The binder covers a largely helical surface of an integrase arm-type DNA-binding domain-containing protein from Psychrobacter, where hydrophobic side chains lie among charged and polar ones. The target sequence may represent a single domain of that protein, and the binder is a nanobody (VHH) of 116 residues. All structures and outcomes described here come from computation, not measurement.

Target sequence: MEQRKPISSDRSISSHKAEDKEYLVPVKGCPKLYLMVRPNGTKSWVYRYLSPTYSKNRRLSLGVYPNVSFARACDIWRENEDFITKGLDPKEHREEIRHILVSKTKNSFNHFAWEYFDTLEQTQKVNS

Starting design: EVQLVESGGGLVQAGGSLRLSCAASGSISGIVTMGWYRQAPGKQRVVVASINVLGNTKYSNSVKGRFTISRDNAKNTVYLQMNSLKPEDTAVYYCWLVTIRSRLYWGQGTQVTVSS

This is the structural model for those sequences.
């Protein structure tokens, strides 16, 4: 048995304590979405999926709890599921955004890129 | 509201060419990537080609060397030039775009039929 009882609310998240090794807790109603609990007590959201582009398993960090709440994580999960349904890989989209931001070319995207990263700073900060 | 309208589909003989276009109408900002996918009857949809705001392109192996994607940022329009068409290219072709806020939009599709 590799899975733990699924979480369904913010209250159930606080009861998950750090252990010697990191572990994943499934999210009720959101297949492929997990809460990762690290030994240092950090809790983050992880989306594990089969890439429709590369036909391989990939994972994507959706942000750190509680900055990203249970409800927000489920909303982000739904967005990623929409990518999968259309045959698109959401990690590729994140990589495209990063490439735009590291571009030194001044363009009309500077304003939108900063808005995206400001949002991302509030919703996600997990190495993947 | 944002709408994507494809055009340029039709019936063509094997070895022929078609040019698809897709215009995004409405007030839309922060388009990152535009692309095409296709779906043949009874098959899963497959991404055909994409082009990002910097002009970088990607192609599926089945169309490399035969198809060329391009975009006109001023018109918010993406094009797909399809050369050396084969019967297996027969499908409904859909354009799509994704914004910097991860909003995904797609069109109603245009039929491409390649007769042998």
């Amino acid at each position: 048995m590799e899975q733990r009882k699924p979480i369904s609310s913010d209250r159930s998240i606080s009861s998950h304590k750090a252990e010697d090794k990191e572990y994943l807790v499934p999210v009720k109603g959101c297949p492929k979405l997990y809460l990762m609990v690290r030994p240092n007590g950090t809790k983050s959201w992880v989306y594990r999926y089969l890439s429709p582009t590369y036909s391989k398993n990939r994972r994507l960090s959706l942000g750190v709890y509680p900055n990203v709440s249970f409800a927000r994580a489920c909303d982000i999960w739904r967005e990623n599921e929409d990518f999968i349904t259309k045959g698109l890989d959401p990690k590729e989209h994140r990589e495209e955004i990063r490439h735009i931001l590291v571009s030194k070319t001044k363009n009309s995207f500077n304003h939108f890129a900063w808005e995206y990263f400001d949002t991302l700073e509030q919703t996600q900060k997990v190495n993947s | 509201e944002v709408q994507l309208v494809e055009s340029g589909g039709g019936l063509v003989q094997a070895g022929g060419s078609l040019r698809l276009s897709c215009a995004a109408s409405g007030s839309i900002s922060g388009i990152v990537t535009m692309g095409w996918y296709r779906q043949a009857p009874g098959k899963q949809r497959v991404v055909v080609a994409s082009i990002n705001v910097l002009g970088n392109t990607k192609y599926s192996n089945s169309v490399k060397g035969r198809f060329t994607i391009s975009r006109d940022n001023a018109k918010n329009t993406v094009y797909l030039q399809m050369n050396s068409l084969k019967p297996e290219d027969t499908a409904v072709y859909y354009c799509w775009l994704v914004t910097i806020r991860s909003r995904l939009y797609w069109g109603q599709g245009t039929q491409v039929t390649v007769s042998s």

Residues are numbered sequentially along each chain, not by an antibody scheme. In the starting design, Val32 of CDR1 rests against the target's His93, Ile97 and Ile100, while Asn52 and Lys58 of CDR2 engage its Glu96. CDR3 reaches the target's Phe83, Leu88, His93 and the region around Phe112, and framework residues cover its Lys86. Each mutant is made from, and compared with, the best design so far, called the incumbent.

The mutant I31F/I100T is inferior to the starting design by the score. Binder Ile31 in CDR1 only grazes the target's Phe109, whereas binder Ile100 in CDR3 lies against Ile97, Phe112 and Ala113. The mutant cannot be placed on the target with confidence. A smaller, polar threonine may suit that hydrophobic patch poorly, although the added phenylalanine could also be responsible.

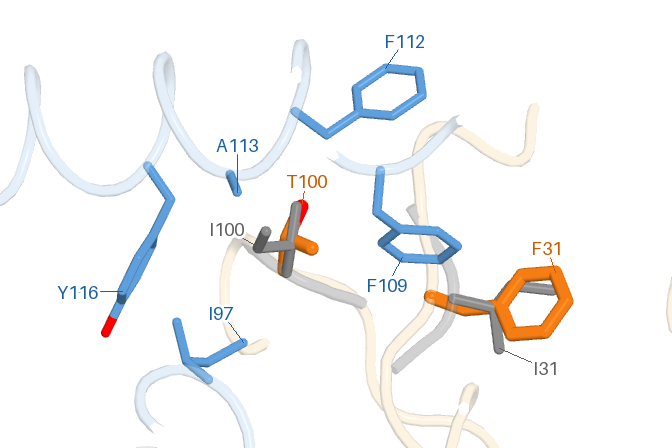
I31F/I100T laid onto the incumbent's pose near target Ile97, Phe109 and Phe112, with old side chains gray, new ones orange and target residues blue. Dashes in these pictures mark polar contacts in a single prediction; some don't hold up in repeat predictions, and the text doesn't count them.

N56R, in CDR2, is superior by the score. Asn56 has no persistent partner, but the longer, positive arginine forms a salt bridge with the target's Glu96 and lies along His99. The pose shifts, bringing binder Val32 against Glu96, Leu54 against His99, and Asn52 into a hydrogen bond with His99. Charge complementarity and this closer fit probably both contribute, and the mutant becomes the incumbent.

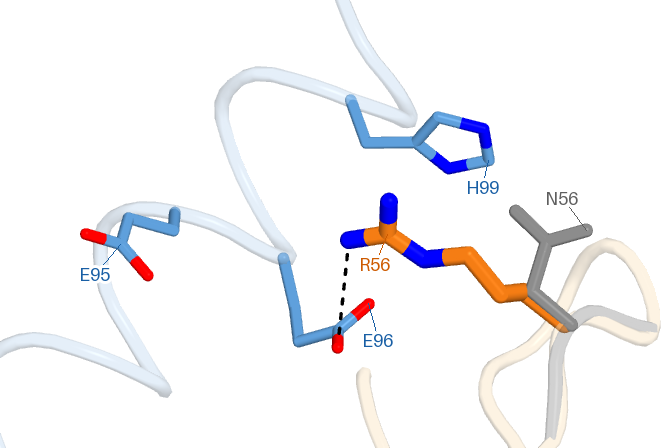
N56R beside target Glu95, Glu96 and His99, with the old binder laid onto the new pose.

The CDR3 change V98A also proves superior and is carried forward. Valine touches the target's Phe83 and His93, while alanine keeps only Phe83. Binder Ser102 loses its hydrogen bond to His93, and framework Val47 gains contact with the target's Leu88. The smaller side chain may let the binder settle more comfortably, though the contacts alone do not account for the improvement.

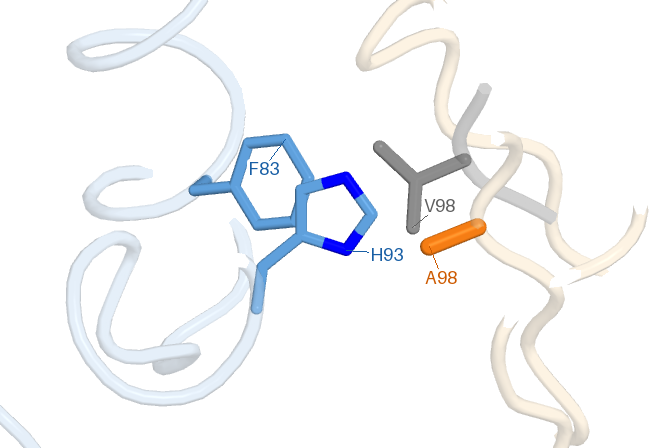
V98A with target Phe83 and His93.

By the score, T33S/S102T is superior to the incumbent and replaces it. In CDR1, Thr33 brushes the target's Glu96, and serine there has no stable contact. In CDR3, Ser102 by now scarcely reaches the target's Glu79, Phe83 and His93, whereas threonine sits against all three. Binder Val32 also gains the target's Phe109. Threonine's extra methyl group plausibly fills space, but the two changes cannot be credited separately.

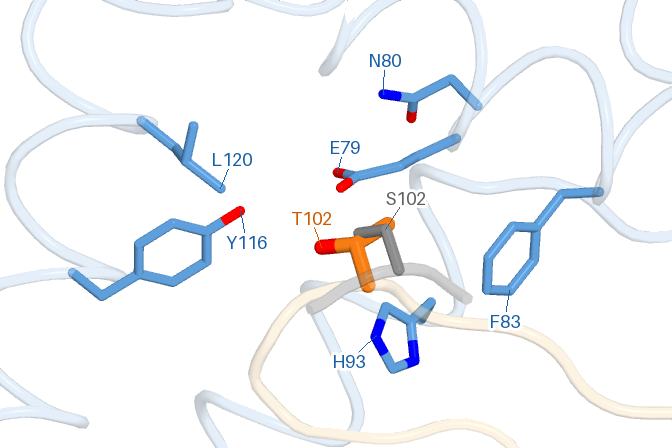
S102T among target Glu79, Phe83 and His93.

The CDR2 pair N52F/L54Q gives an inferior mutant. Phenylalanine lies against the target's Glu96 but cannot make the hydrogen bonds that Asn52 forms with Glu96 and His99. Gln54 hardly reaches the target's His99 and Ile100, which leucine covers. In the shifted pose, binder Lys58 exchanges its salt bridge to Glu96 for a hydrogen bond to the target's Tyr54, and the Val32–Phe109 and Arg56–His99 contacts disappear. The weakened polar network around Glu96 is a likely cause.

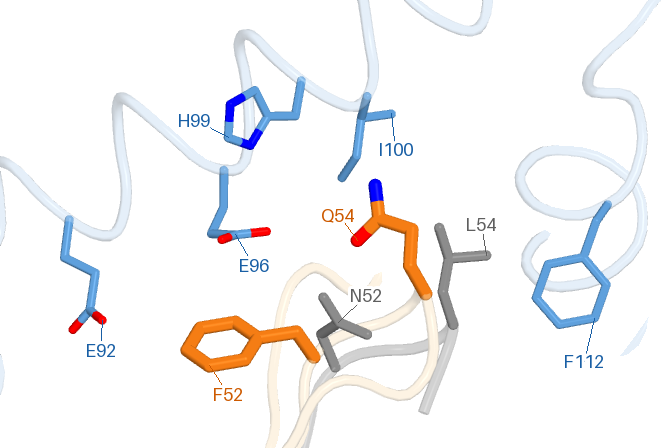
N52F/L54Q near target Glu96, His99 and Ile100, with the old binder laid onto the new pose.

T99F/I100M, in CDR3, is far inferior by the score. In the incumbent, binder Thr99 makes a backbone hydrogen bond to the target's His93, and binder Ile100 fits against Ile97, Phe109 and Ala113. No reliable pose emerges for the mutant. Both original residues are β-branched, so replacing them with an aromatic ring and a flexible chain may disturb the loop's shape as well as its fit.

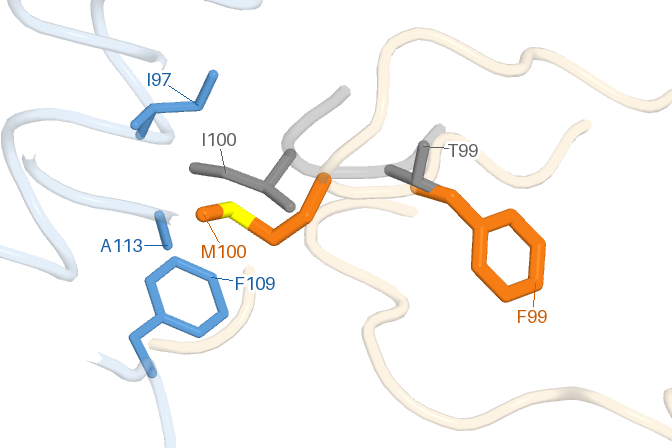
T99F/I100M laid onto the incumbent's pose near target Ile97, Phe109 and Ala113.

With R56D/T102S the result is inferior. Asp56 accepts a place beside the target's His99, forming a hydrogen bond, but puts a negative charge near Glu96 where arginine makes a salt bridge. Ser102 loosens threonine's contacts with Glu79, Phe83 and His93. Binder Asn52 gains packing on Glu96, but it and Leu54 lose their contacts with His99, and Val32 leaves Phe109. Repulsion and poorer packing may each play a part.

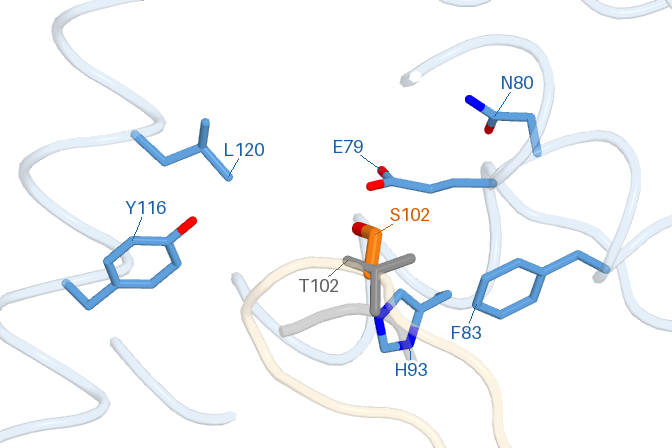
T102S among target Glu79, Phe83 and His93.

The single CDR1 change V32Y is far inferior to the incumbent. Val32 is surrounded by the target's His93, Glu96, Ile97, Ile100 and Phe109, and with tyrosine in its place the binder has no dependable pose. The site appears to hold a compact hydrophobic side chain with too little room for a phenolic ring.

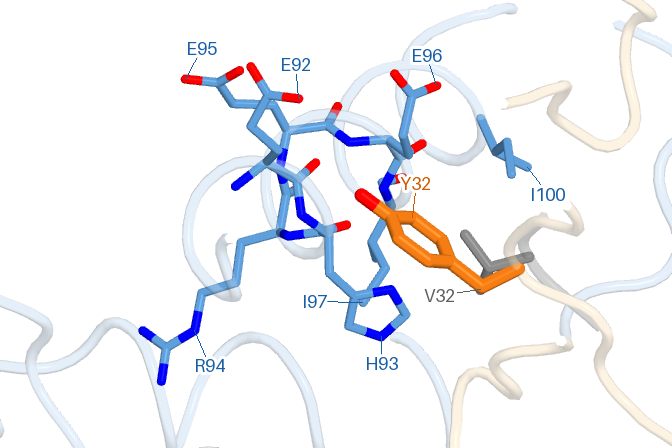
V32Y laid onto the incumbent's pose among target His93, Glu96, Ile97 and Ile100.

N52H/R56S likewise comes out far inferior by the score. His52 bonds to the backbone of the target's Glu96 and touches Glu96 and Ile100, but lacks asparagine's bond to His99. Ser56 makes no lasting contact, so arginine's salt bridge is gone. Binder Ser33 gains a hydrogen bond to Glu96, while Leu54 loses the target's His99 and Ile100, and Val32 loses Phe109. The new bonds seem a poor substitute for the incumbent's CDR2 arrangement.

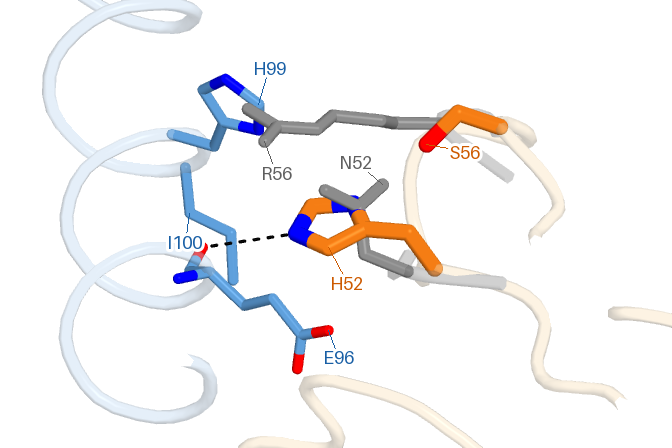
N52H/R56S with target Glu96, His99 and Ile100.

The score marks T102R/L104N, in CDR3, as far inferior. Binder Thr102 lies against the target's Glu79, Phe83 and His93, and Leu104 against Asp82, Phe83, Lys86 and Leu88. The mutant's placement is uncertain. Arginine may be too long for the first site despite the nearby glutamate, and asparagine too polar for the second.

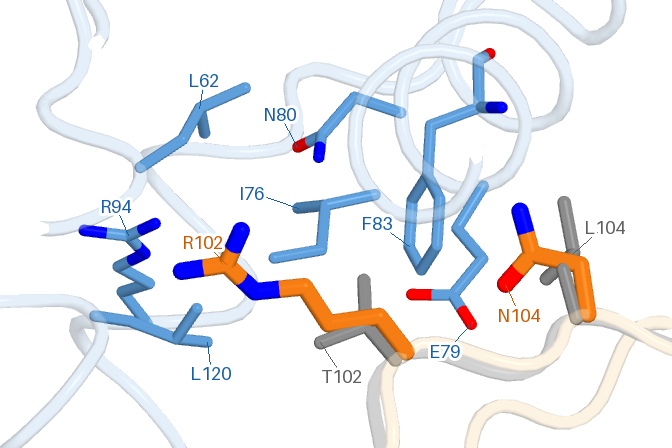
T102R/L104N laid onto the incumbent's pose near target Glu79, Asn80 and Phe83.

N52T/R101K is inferior. Thr52 keeps a hydrogen bond to the target's Glu96 but not to His99. In CDR3, Arg101 leans on the target's Tyr116 despite the like charge of nearby Arg72, whereas lysine only skims Tyr116 and Glu79. Framework Val47 gains the target's Gly87, but the Lys58–Glu96 salt bridge, the Val32–Phe109 contact and the bond from binder Arg45 to the Thr85 backbone are lost. Either change could underlie the decline.

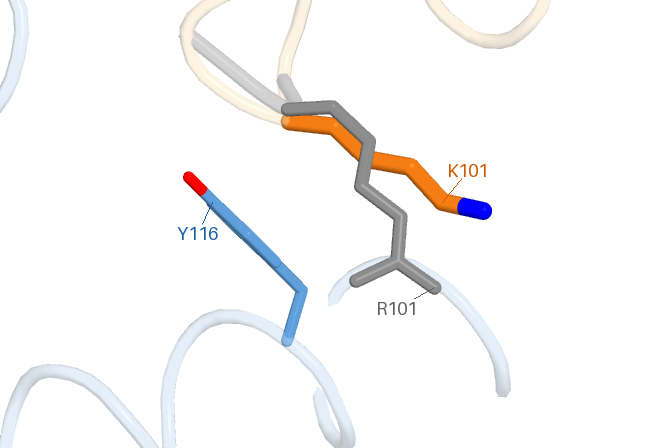
R101K beside target Tyr116.

On its own, R101G is inferior by the score. Glycine removes the charge near the target's Arg72, but also the contact with Tyr116, leaving only a faint touch on Glu79. Binder Leu104 also loses the target's Asp82. Arginine's flat guanidinium group and long chain suit an aromatic neighbor, and that packing apparently outweighs any repulsion, although glycine may also loosen the loop.

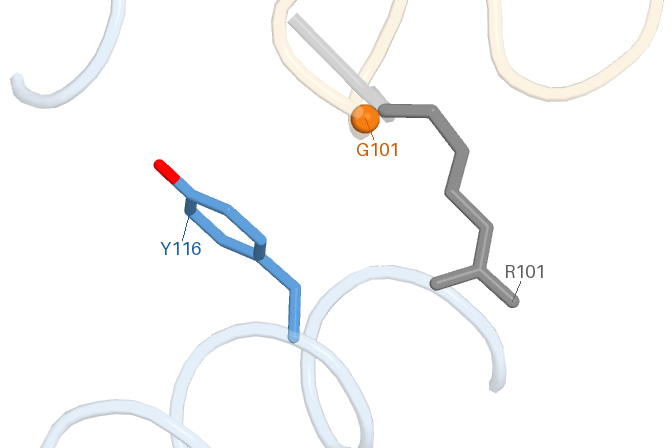
R101G beside target Tyr116.

L104E yields a far inferior mutant. Leucine covers the target's Asp82, Phe83, Lys86 and Leu88, while the glutamate version finds no convincing pose. Lys86 might seem a natural partner for an acid, but a carboxylate here would also lie near Asp82 and the hydrophobic Phe83 and Leu88. The position probably needs nonpolar packing more than a charge pair.

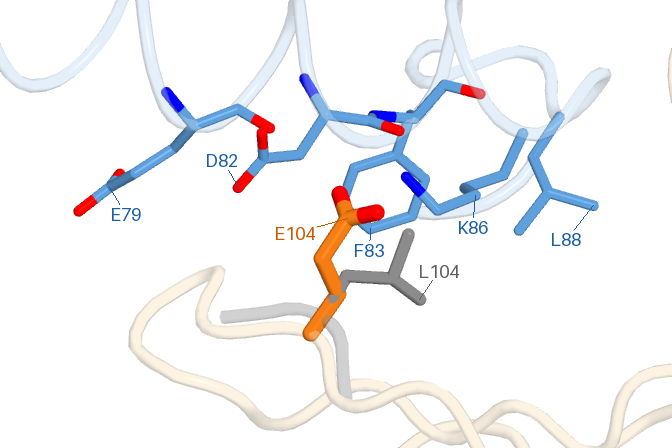
L104E laid onto the incumbent's pose among target Asp82, Phe83, Lys86 and Leu88.

G30Q/R56D is inferior to the incumbent. In CDR1, glutamine makes proper contact with the target's Phe109, which Gly30 scarcely reaches. Asp56 again bonds to His99 while facing the like charge of Glu96, and binder Asn52 and Leu54 again lose their contacts with His99. The recurrence of this pattern points to Asp56, though neither mutant isolates it.

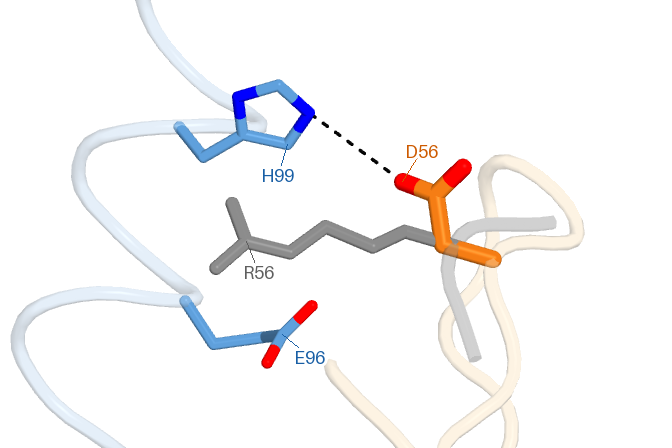
R56D with target Glu96 and His99.

By the score, L54E/R103K is superior and becomes the incumbent. Binder Leu54 rests on the target's His99 and Ile100, whereas glutamate hydrogen-bonds to the target's Ser103 and Thr105 and packs against the latter. Binder position 103, in CDR3, has no steady partner as arginine or lysine. The Asn52–His99 bond and the Thr102–Glu79 contact are lost. A carboxylate suits two hydroxyl donors, making Glu54 the likelier source of the gain, but an indirect effect of Lys103 cannot be excluded.

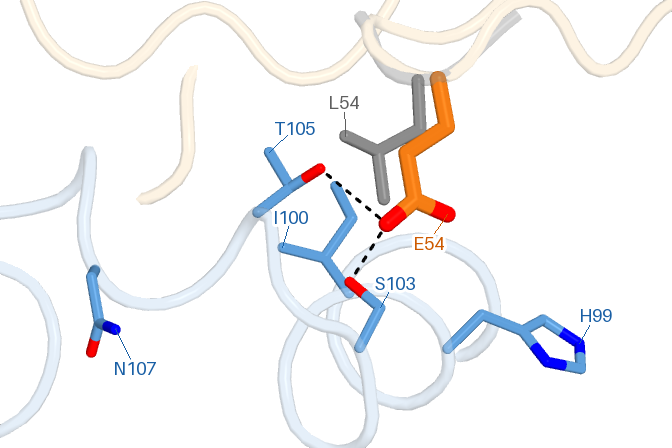
L54E near target His99, Ile100, Ser103 and Thr105.

The CDR3 mutant I100F/L104Y is far inferior. Binder Ile100 now nestles among the target's Ile97, Phe109, Ala113 and Trp114, and Leu104 retains its site by Phe83 and Leu88. With aromatic rings at both positions, the complex cannot be modelled confidently. At least one of these sites probably lacks room for a ring.

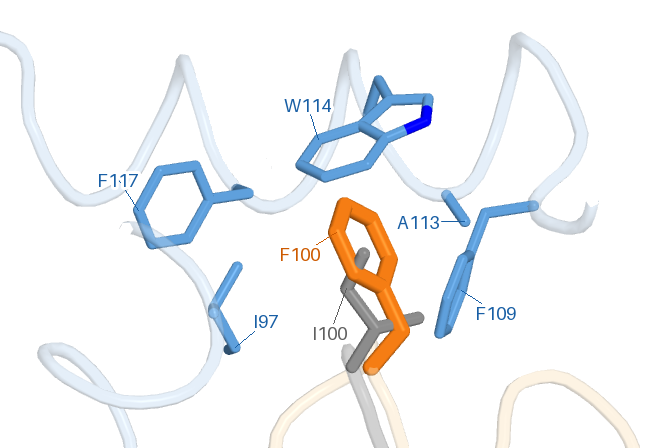
I100F laid onto the incumbent's pose among target Ile97, Phe109, Ala113 and Trp114.

G30T/T102V is far inferior by the score. Unlike glycine, Thr30 touches the target's Phe112 and hydrogen-bonds to Glu115, including through the backbone. Val102, similar to threonine in shape but without a hydroxyl, contacts His93 instead of Phe83. Binder Val32, Val47 and Ile100 gain the target's Ile100, Gly87 and Phe112 respectively, while Val32 loses Phe109 and Glu54 loses Thr105. This mixed exchange does not readily explain so large a decline.

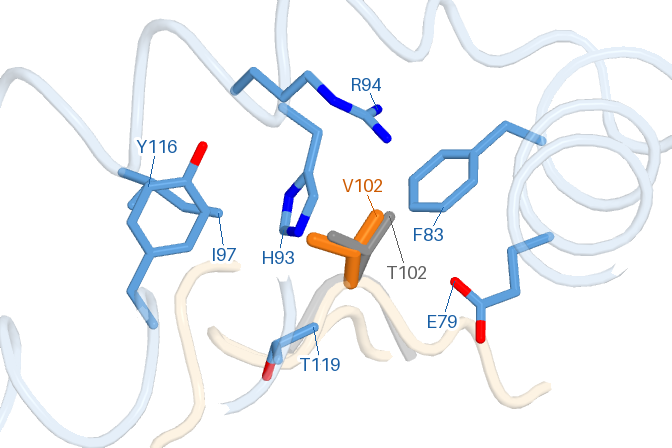
T102V among target Glu79, Phe83 and His93.

The best design overall carries T33S/L54E/N56R/V98A/S102T/R103K. It is far superior to the starting design by the score, and its interface is predicted with confidence.

Final design: EVQLVESGGGLVQAGGSLRLSCAASGSISGIVSMGWYRQAPGKQRVVVASINVEGRTKYSNSVKGRFTISRDNAKNTVYLQMNSLKPEDTAVYYCWLATIRTKLYWGQGTQVTVSS

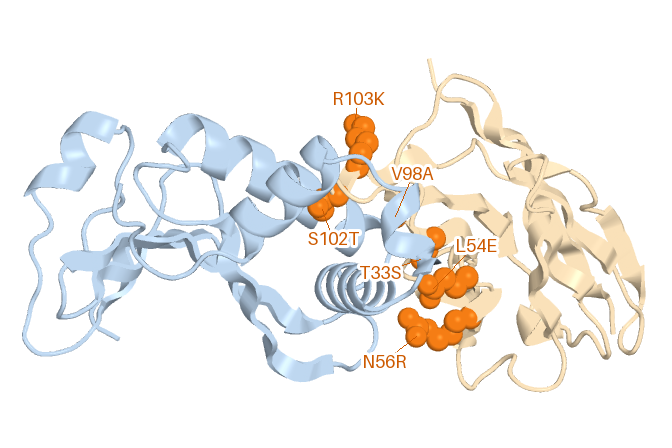
The final complex, with the target pale blue, the binder pale orange and the side chains that differ from the start as orange spheres.

The predictions favor compact aliphatic side chains on this target's hydrophobic patches: binder Val32 by His93, Ile97 and Phe109, Ile100 by Ile97, Phe109, Ala113 and Trp114, and Leu104 by Phe83 and Leu88. Small residues, Ala98 and Thr102, suit the face of Phe83, while Thr99 holds His93 through its backbone and Arg101 lies on Tyr116. In CDR2 they favor polar partners, with Arg56 and Lys58 pairing with the target's Glu96, Lys58 also reaching Glu92, Asn52 bonding to Glu96, and Glu54 meeting Ser103 and Thr105. Framework Tyr37, Arg45, Val47 and Trp106 complete the cover over the target's Lys86 and Leu88.

The predictions argue most directly against a bulky ring at binder position 32, an acid at 104 and removal of the side chain at 101. Less certainly, because the changes come in pairs, they disfavor an acidic or short residue at 56 and replacement of Asn52, Ile100 or Thr102. Additional contacts alone do not ensure stronger predicted binding, which seems to depend on matching size and charge at each site.